A nanobody against neocarzinostatin, variant by variant

The target is neocarzinostatin: MVPISIIRNRVAKVAVGSAAVLGLAVGFQTPAVAAAPTATVTPSSGLSDGTVVKVAGAGLQAGTAYDVGQCAWVDTGVLACNPADFSSVTADANGSASTSLTVRRSFEGFLFDGTRWGTVDCTTAACQVGLSDAAGNGPEGVAISFN

The starting binder is a nanobody: QVQLVETGGGLVQPGGSLRLSCTASGFLFAFYDMNWVRQAPGKGLEWLSGIEKVRQNAYYADSVKGRFTISRDNAKNTLYLQMNSLQPDDTAVYFCAKSRPSFDPDFGNLDALDYWGQGTQVTVSS

Structure prediction before any mutation:
């Protein structure tokens, strides 16, 4: 299994280079940059154990199934997830998807290779909710917080 | 791309044993319930066995309970079916299948299976 989601948090800063020095903008065109897919979680804060949240994605690959789940950063670069509550949704023709997910204040966490991490407590761990296709691709996860 | 590839089928005499393997790729194997299903010649699909993702509890159809054992190795992304005491009516194409995520286990419900392998032929004959 490819742990692509583990490495997504490395954000490369794009240096803002000056455009052409003296030319008119007419002579310099850059290719359009495709927008990255995004996710939202509503509500995302003040949560209680067992709250059902709305999870929505935009800019997804149309027709692709996405798994929706809760994970936590439990160590530097280490993501542990709660597969017991995963949900699934297929992106529509516009690249949009929406579904519900039950979130837990505390859960038994597992690494992507199936290794049992142990109990994750989302009042202290950096918990998030996200969408990913079966290969682990998808928008950046959305932080969630519990009372 | 989700892929499930079954191997280990073949010809075996009545009373014999076979071990099927299903190698998974393109998804986080450890996070999904996995299943074995078969289709005998001219018959519908029959769910045989399932194994949970986290606790790996195993479930069986009555037709195979006591003779078949499902297991998984999450480190190798592989699902297994050990089949013992095979009889001619076990002749079928055997499929590995991935469950879609669900809140409760729904083993035995074929509509809960979202990806299937190509199948491997098992023939039990004298």
């Amino acid at each position: 299994m490819v742990p692509i989601s583990i490495i997504r948090n490395r954000v490369a800063k794009v240096a803002v280079g000056s455009a052409a020095v003296l030319g008119l903008a007419v002579g310099f065109q850059t290719p359009a940059v495709a927008a990255a897919p995004t996710a939202t979680v509503t509500p995302s804060s003040g949560l209680s154990d067992g709250t059902v949240v709305k999870v929505a994605g935009a800019g997804l690959q149309a027709g692709t199934a996405y798994d929706v789940g809760q994970c936590a950063w439990v160590d530097t670069g280490v993501l542990a997830c709660n597969p017991a509550d995963f949900s699934s949704v297929t992106a529509d023709a516009n690249g949009s998807a929406s579904t519900s997910l039950t979130v837990r204040r505390s859960f038994e966490g597992f690494l992507f290779d199936g290794t049992r991490w142990g109990t994750v407590d989302c009042t202290t761990a950096a918990c998030q909710v996200g969408l990913s296709d079966a290969a682990g691709n998808g928008p950046e996860g959305v932080a969630i917080s519990f009372n | 791309q989700v892929q499930l590839v079954e191997t280990g089928g073949g010809l075996v005499q009545p009373g014999g044993s076979l071990r099927l393997s299903c190698t998974a790729s393109g998804f986080l194997f450890a996070f999904y319930d996995m299943n074995w299903v078969r289709q005998a010649p001219g018959k519908g699909l029959e769910w045989l066995s399932g194994i949970e993702k986290v606790r790996q509890n195993a479930y069986y159809a009555d037709s195979v309970k006591g003779r078949f054992t499902i297991s998984r190795d999450n480190a190798k992304n592989t699902l297994y079916l050990q089949m013992n005491s095979l009889q001619p009516d076990d002749t079928a194409v055997y499929f590995c299948a991935k469950s879609r995520p669900s809140f409760d286990p729904d083993f035995g419900n074929l509509d809960a299976l979202d990806y299937w392998g190509q199948g491997t032929q098992v023939t039990v004959s004298s």

The site combines a short helix on the target (P83 to D85), strand residues including D67, C81, S87 and F110, and loop residues including F86, R104, L111 to G114 and A134. The nanobody's binding loops are CDR1, CDR2 and CDR3, and its numbering is sequential, with no antibody scheme applied. All structures and binding changes here are computed predictions, not lab measurements.

What happens when the starting design takes R55D in CDR2? The variant is predicted to bind better and becomes the running best. The start cannot be placed reliably on the target, whereas D55 now forms a salt bridge with target R116. An arginine facing another arginine would be repelled, so reversing the charge plausibly turns repulsion into attraction.

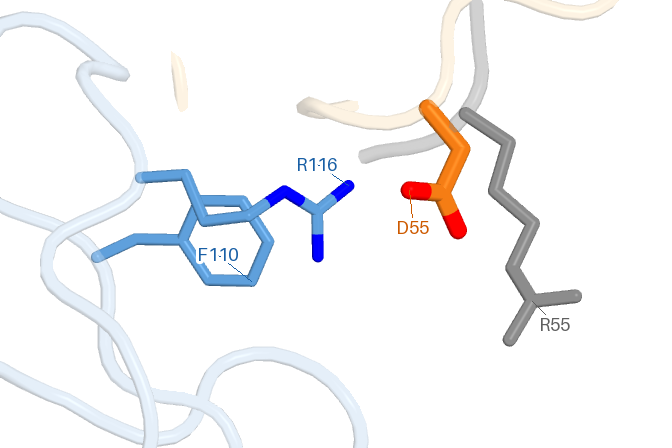
R55D near target F110 and R116, with the old binder laid onto the new pose, the old side chain gray, the new one orange and target residues blue. Only one of the repeated predictions is pictured each time, with dashes for its possible hydrogen bonds; the discussion ignores those that don't recur across predictions.

How does F27L in CDR1 fare? It is expected to hurt, so F27 stays. The phenylalanine only grazes target A134, while the leucine rests against it, and the binder shifts so that its Y32 meets A134 too. These added contacts do not explain the decline.

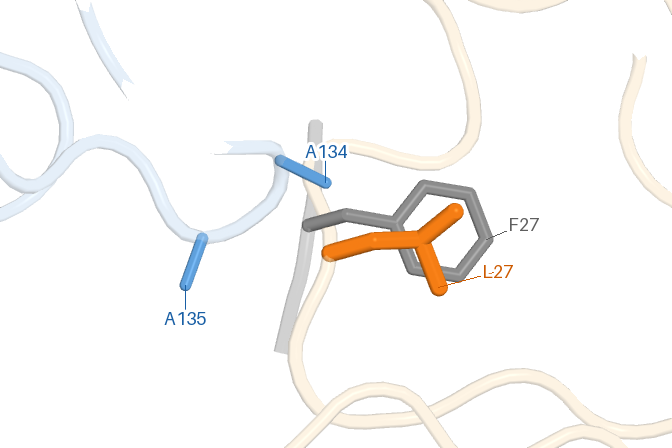
F27L beside target A134 and A135.

What about Y32F, also in CDR1? This is predicted to weaken binding greatly and is dropped. Binder Y32 lies against target D67 and hydrogen bonds to it, but with phenylalanine there is no dependable pose. Only a hydroxyl has been removed, which suggests that the acidic D67 needs a polar partner here.

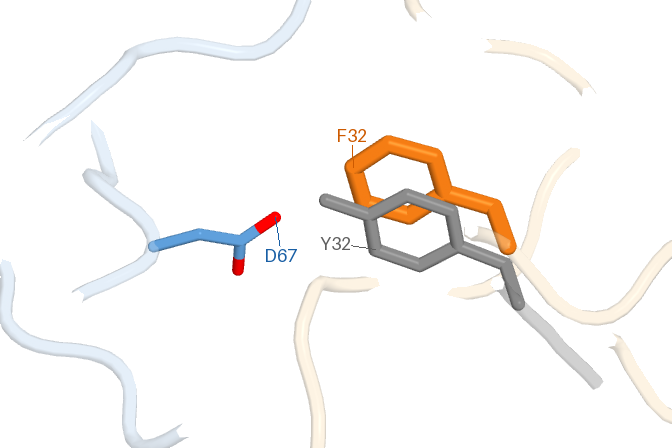
Y32F beside target D67.

Does Y32F behave differently alongside N57T in CDR2? The pair is again a far poorer predicted binder than the running best, and neither mutation is kept. Binder N57 has no consistent contact with the target to begin with. The variant still lacks the hydroxyl that bonds to target D67, and its placement remains uncertain.

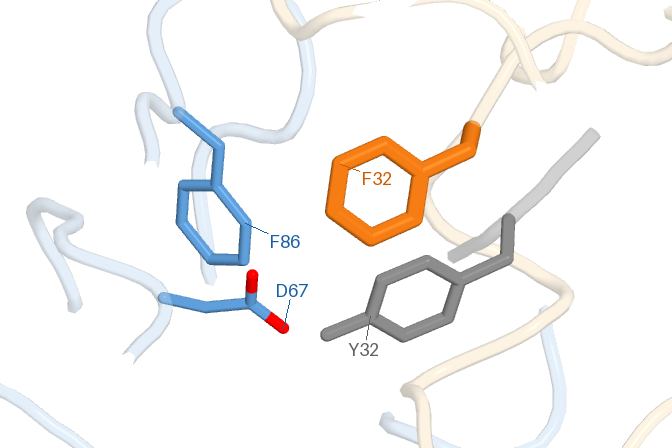
Y32F, from the variant with N57T, near target D67 and F86.

What comes of pairing D55Y in CDR2 with L113T in CDR3? The variant is predicted to bind worse and is set aside. The pose moves, and binder position 55 trades its salt bridge with target R116 for a glancing contact with target E108. Binder position 113 makes no lasting contact as either residue. The lost charge pair is the likelier cause, though L113T could act indirectly.

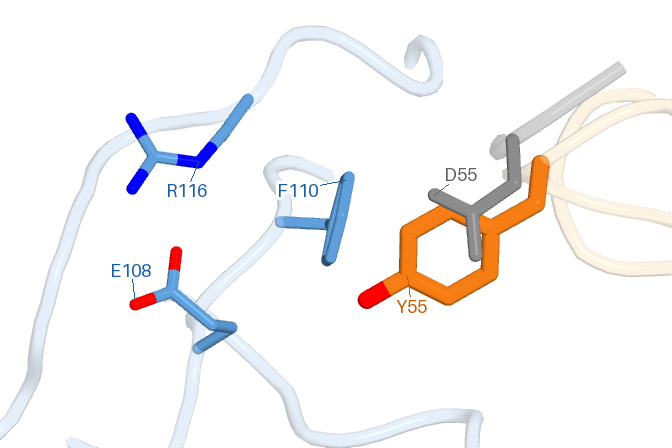
D55Y among target E108, F110 and R116.

How about V54I in CDR2 with S102Y in CDR3? Together they are expected to hurt, and the running best stands. Binder V54 sits against target F110, and isoleucine reaches P83 as well. Binder Y102 brushes target F86, where serine had no regular contact, and in the shifted pose binder P101 meets target S87. These gains leave the poorer result unexplained.

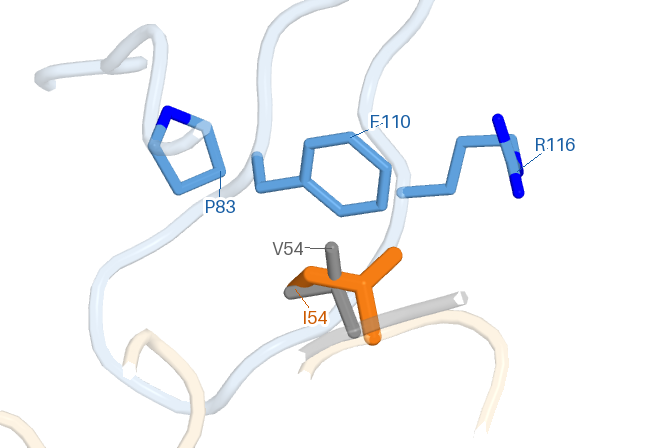
V54I near target P83, F110 and R116.

What does F31L do in CDR1? It is predicted to weaken binding sharply, so F31 is retained. That ring nestles among target C81, P83, F86, F110, L111 and F112, a largely hydrophobic patch. The leucine variant finds no convincing pose. Leucine is hydrophobic too, so the patch probably favors the size and flat aromatic face of phenylalanine.

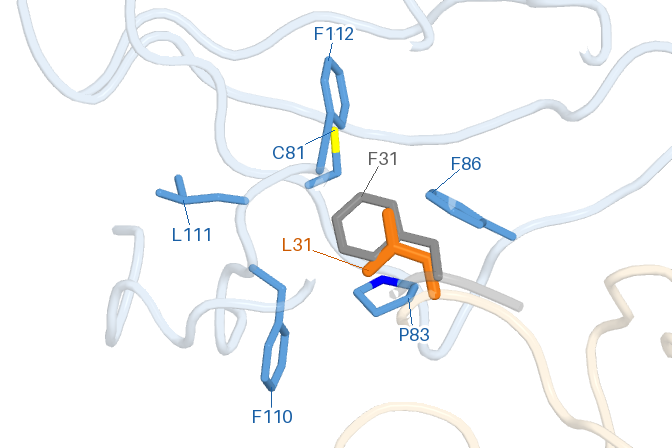
F31L among target C81, P83, F86 and F110 to F112.

And F27S in CDR1? Predicted binding is about the same, and the running best keeps F27. A faint touch on target A134 gives way to a hydrogen bond between the two backbones, while binder Y32 stops packing against target D67. The changes may offset each other. Since serine is tolerated, the earlier F27L result is unlikely to reflect a need for the ring.

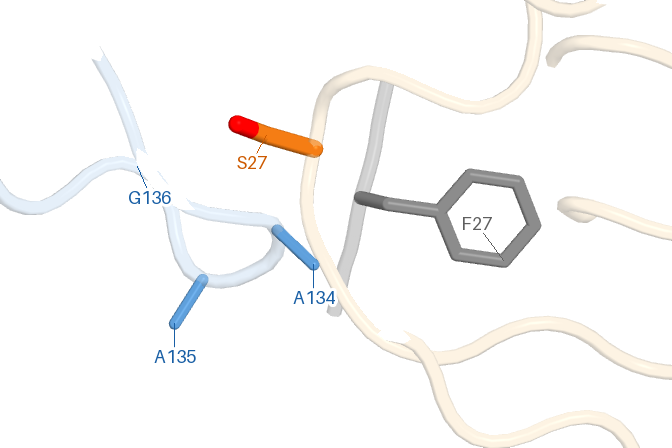
F27S beside target A134, A135 and G136.

What if A30F in CDR1 is combined with V54F in CDR2? The result is a much poorer predicted binder and is discarded. Binder A30 lightly contacts target F112, D113 and G114, and binder V54 leans on target F110. With both enlarged, no clear binding arrangement emerges. Crowding on either side of binder F31 is a reasonable guess, but neither mutation can be singled out.

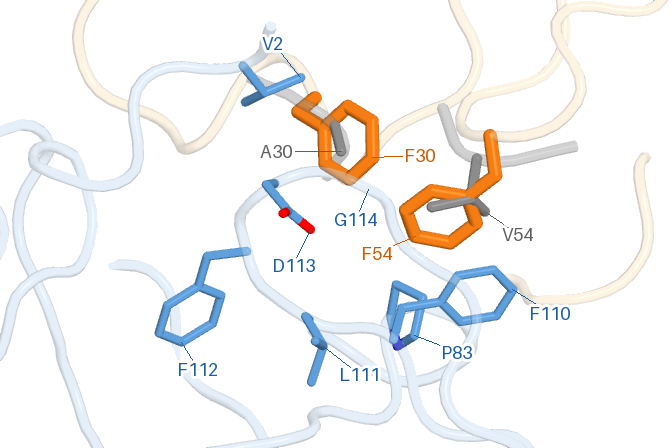
A30F and V54F near target P83 and F110 to G114.

How do F31M and V54I fare together? They are predicted to bind far worse, and neither is carried forward. The contacts of binder F31 with the hydrophobic patch and binder V54 with target F110 give way to an uncertain pose. V54I appeared earlier in a milder decline, which points tentatively to flexible methionine being a poor substitute for the ring.

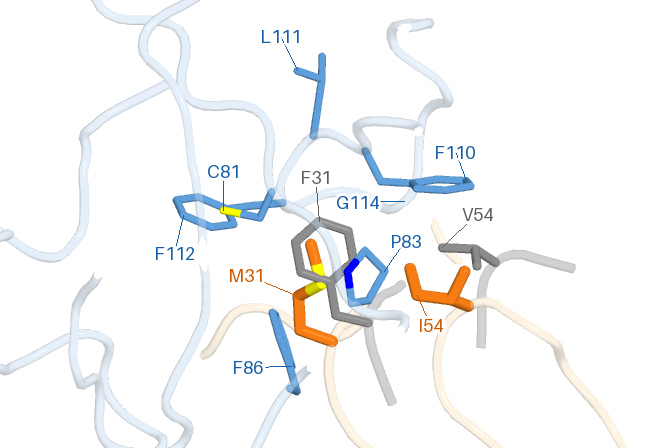
F31M and V54I among target C81, P83, F86, F110 and F112.

What is the effect of Y115D in CDR3? It is expected to hurt badly, so Y115 remains. The tyrosine lies against target R8 and A134, and the aspartate variant cannot be positioned with confidence. An acid near an arginine might look attractive, but the short side chain probably cannot replace the ring's broad packing surface.

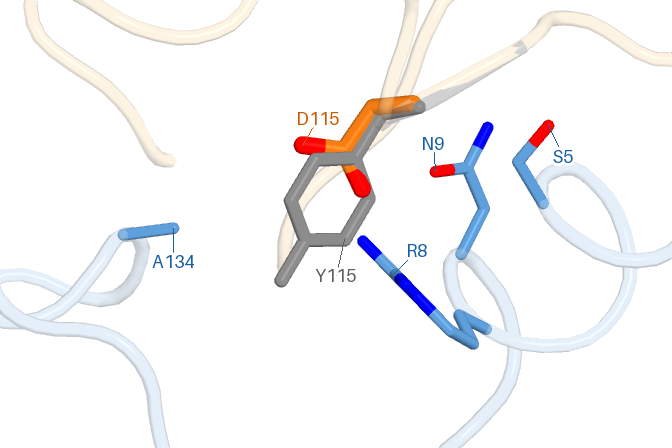
Y115D near target R8 and A134, with the variant laid onto the earlier design's pose.

What about F103R with D114E, both in CDR3? This pair is predicted to strengthen binding and becomes the running best. Binder F103 only skims target A84 and D85, whereas R103 forms a salt bridge with D85, despite coming close to the positive target R104. Binder D114 just reaches target R8, and E114 has no persistent contact. The pose also adjusts, bringing binder P101 against target S87. The salt bridge is the most plausible contributor, although F103R is not tested alone.

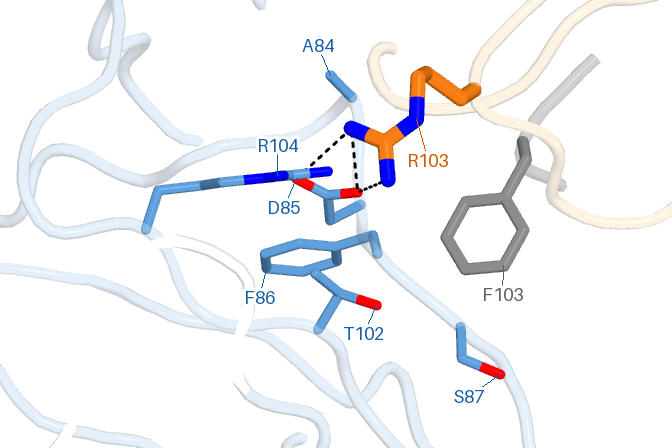
F103R near target A84, D85 and R104.

How does F31I do in this background? It is predicted to bind much worse, and F31 stays. The ring's contacts across the target's hydrophobic patch are replaced by a pose too uncertain to interpret. Branched isoleucine fares like leucine and methionine, reinforcing the inference that hydrophobicity alone is not enough here.

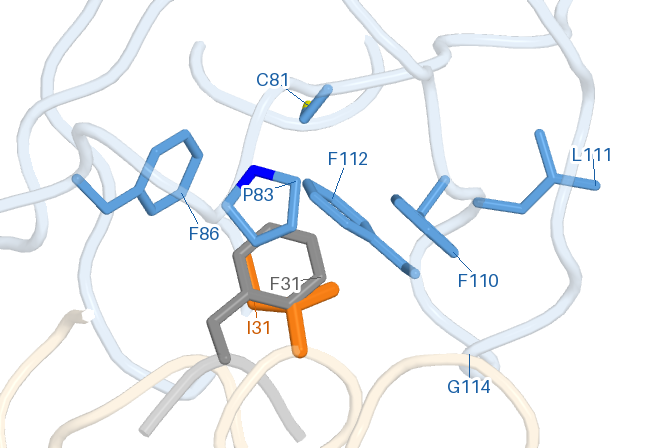
F31I among target C81, P83, F86 and F110 to F112.

What happens when Y32F is paired with R103K? The combination is expected to hurt and is not kept. Binder F32 still rests on target D67 but loses the tyrosine's hydrogen bonds to D67 and the backbone of target S87. Binder K103 loses the salt bridge to target D85 while staying near the like charge of target R104. The bridge from binder D55 to target R116 also disappears, so several lost polar contacts may share the blame.

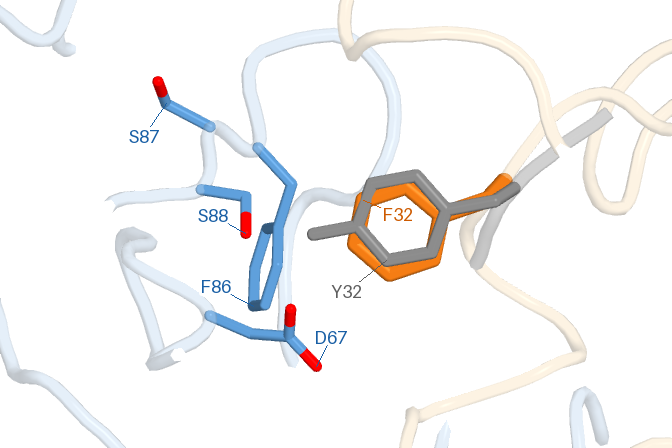
Y32F, from the variant with R103K, near target D67 and S87.

And L28I with Y32R, both in CDR1? This variant is a better predicted binder and takes over as the running best. The pose shifts, but binder I28 does what leucine did, contacting target D67 and F112 and hydrogen bonding to D67 through its backbone. Binder R32 replaces the tyrosine's contacts with a salt bridge to D67. That fits the idea that D67 favors a polar or positive partner, though either mutation could contribute.

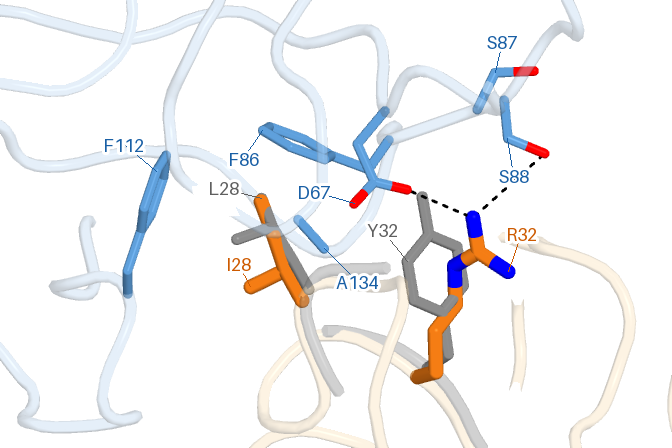
L28I and Y32R near target D67, S87 and F112.

What follows from I28L together with R103K? The variant is predicted to bind far worse, and the running best is unchanged. Binder L28 keeps its contact with target F112 but loses both the packing and the backbone bond to D67. Binder R103 had rested on target A84 and paired with D85, whereas K103 hydrogen bonds to target T102 instead. Both lysine variants lose the D85 bridge, suggesting that arginine's reach and forked tip matter, but each carries a second mutation.

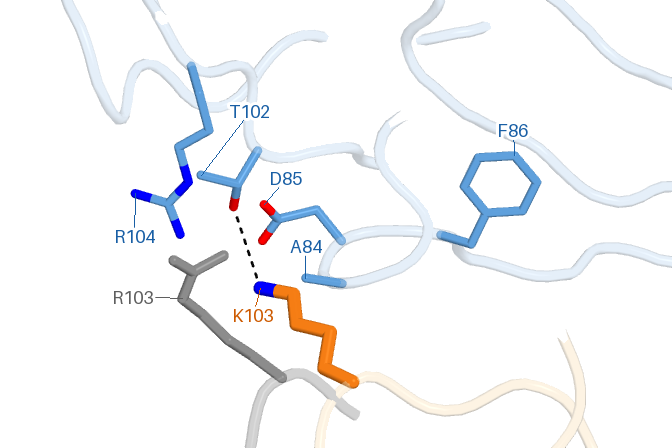
R103K near target A84, D85, T102 and R104.

The best design overall carries L28I, Y32R, R55D, F103R and D114E. It has a confidently modelled interface and is predicted to bind far better than the start.

Its sequence is: QVQLVETGGGLVQPGGSLRLSCTASGFIFAFRDMNWVRQAPGKGLEWLSGIEKVDQNAYYADSVKGRFTISRDNAKNTLYLQMNSLQPDDTAVYFCAKSRPSRDPDFGNLDALEYWGQGTQVTVSS

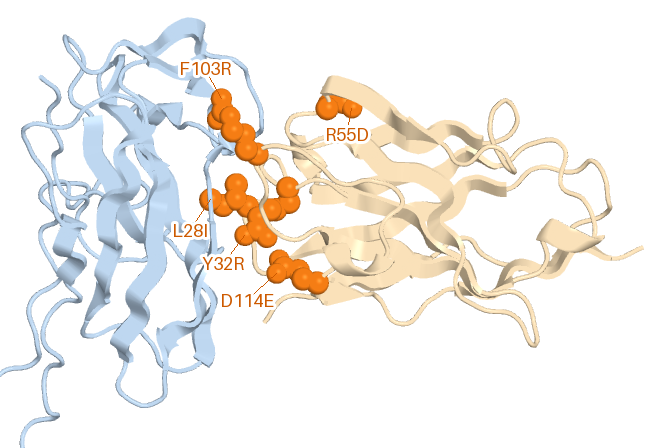
The final complex, with the target pale blue, the binder pale orange and side chains that differ from the start as orange spheres.

For this target, the predictions favor an aromatic anchor flanked by charge pairs. Binder F31 supplies the anchor in the patch formed by target C81, P83, F86 and F110 to F112. Around it, binder I28 contacts target D67 and F112, binder K53 and V54 cover target P83, V54 also meets target F110, and binder P101 rests on target S87. Arginines at binder positions 32 and 103 pair with target D67 and D85. The predictions also favor aspartate at binder position 55 and tyrosine at 115, although their earlier contacts are not among those of the final interface.

They disfavor leucine, isoleucine or methionine at binder position 31, phenylalanine at 32, leucine at 27 and bulky rings at 30 and 54 together. Lysine at 103 also looks unfavorable, with the caveat that it appears only in paired mutations. Extra contact alone does not reliably improve predicted binding, and the favored side chains are those that match the shape and charge of the surface they face.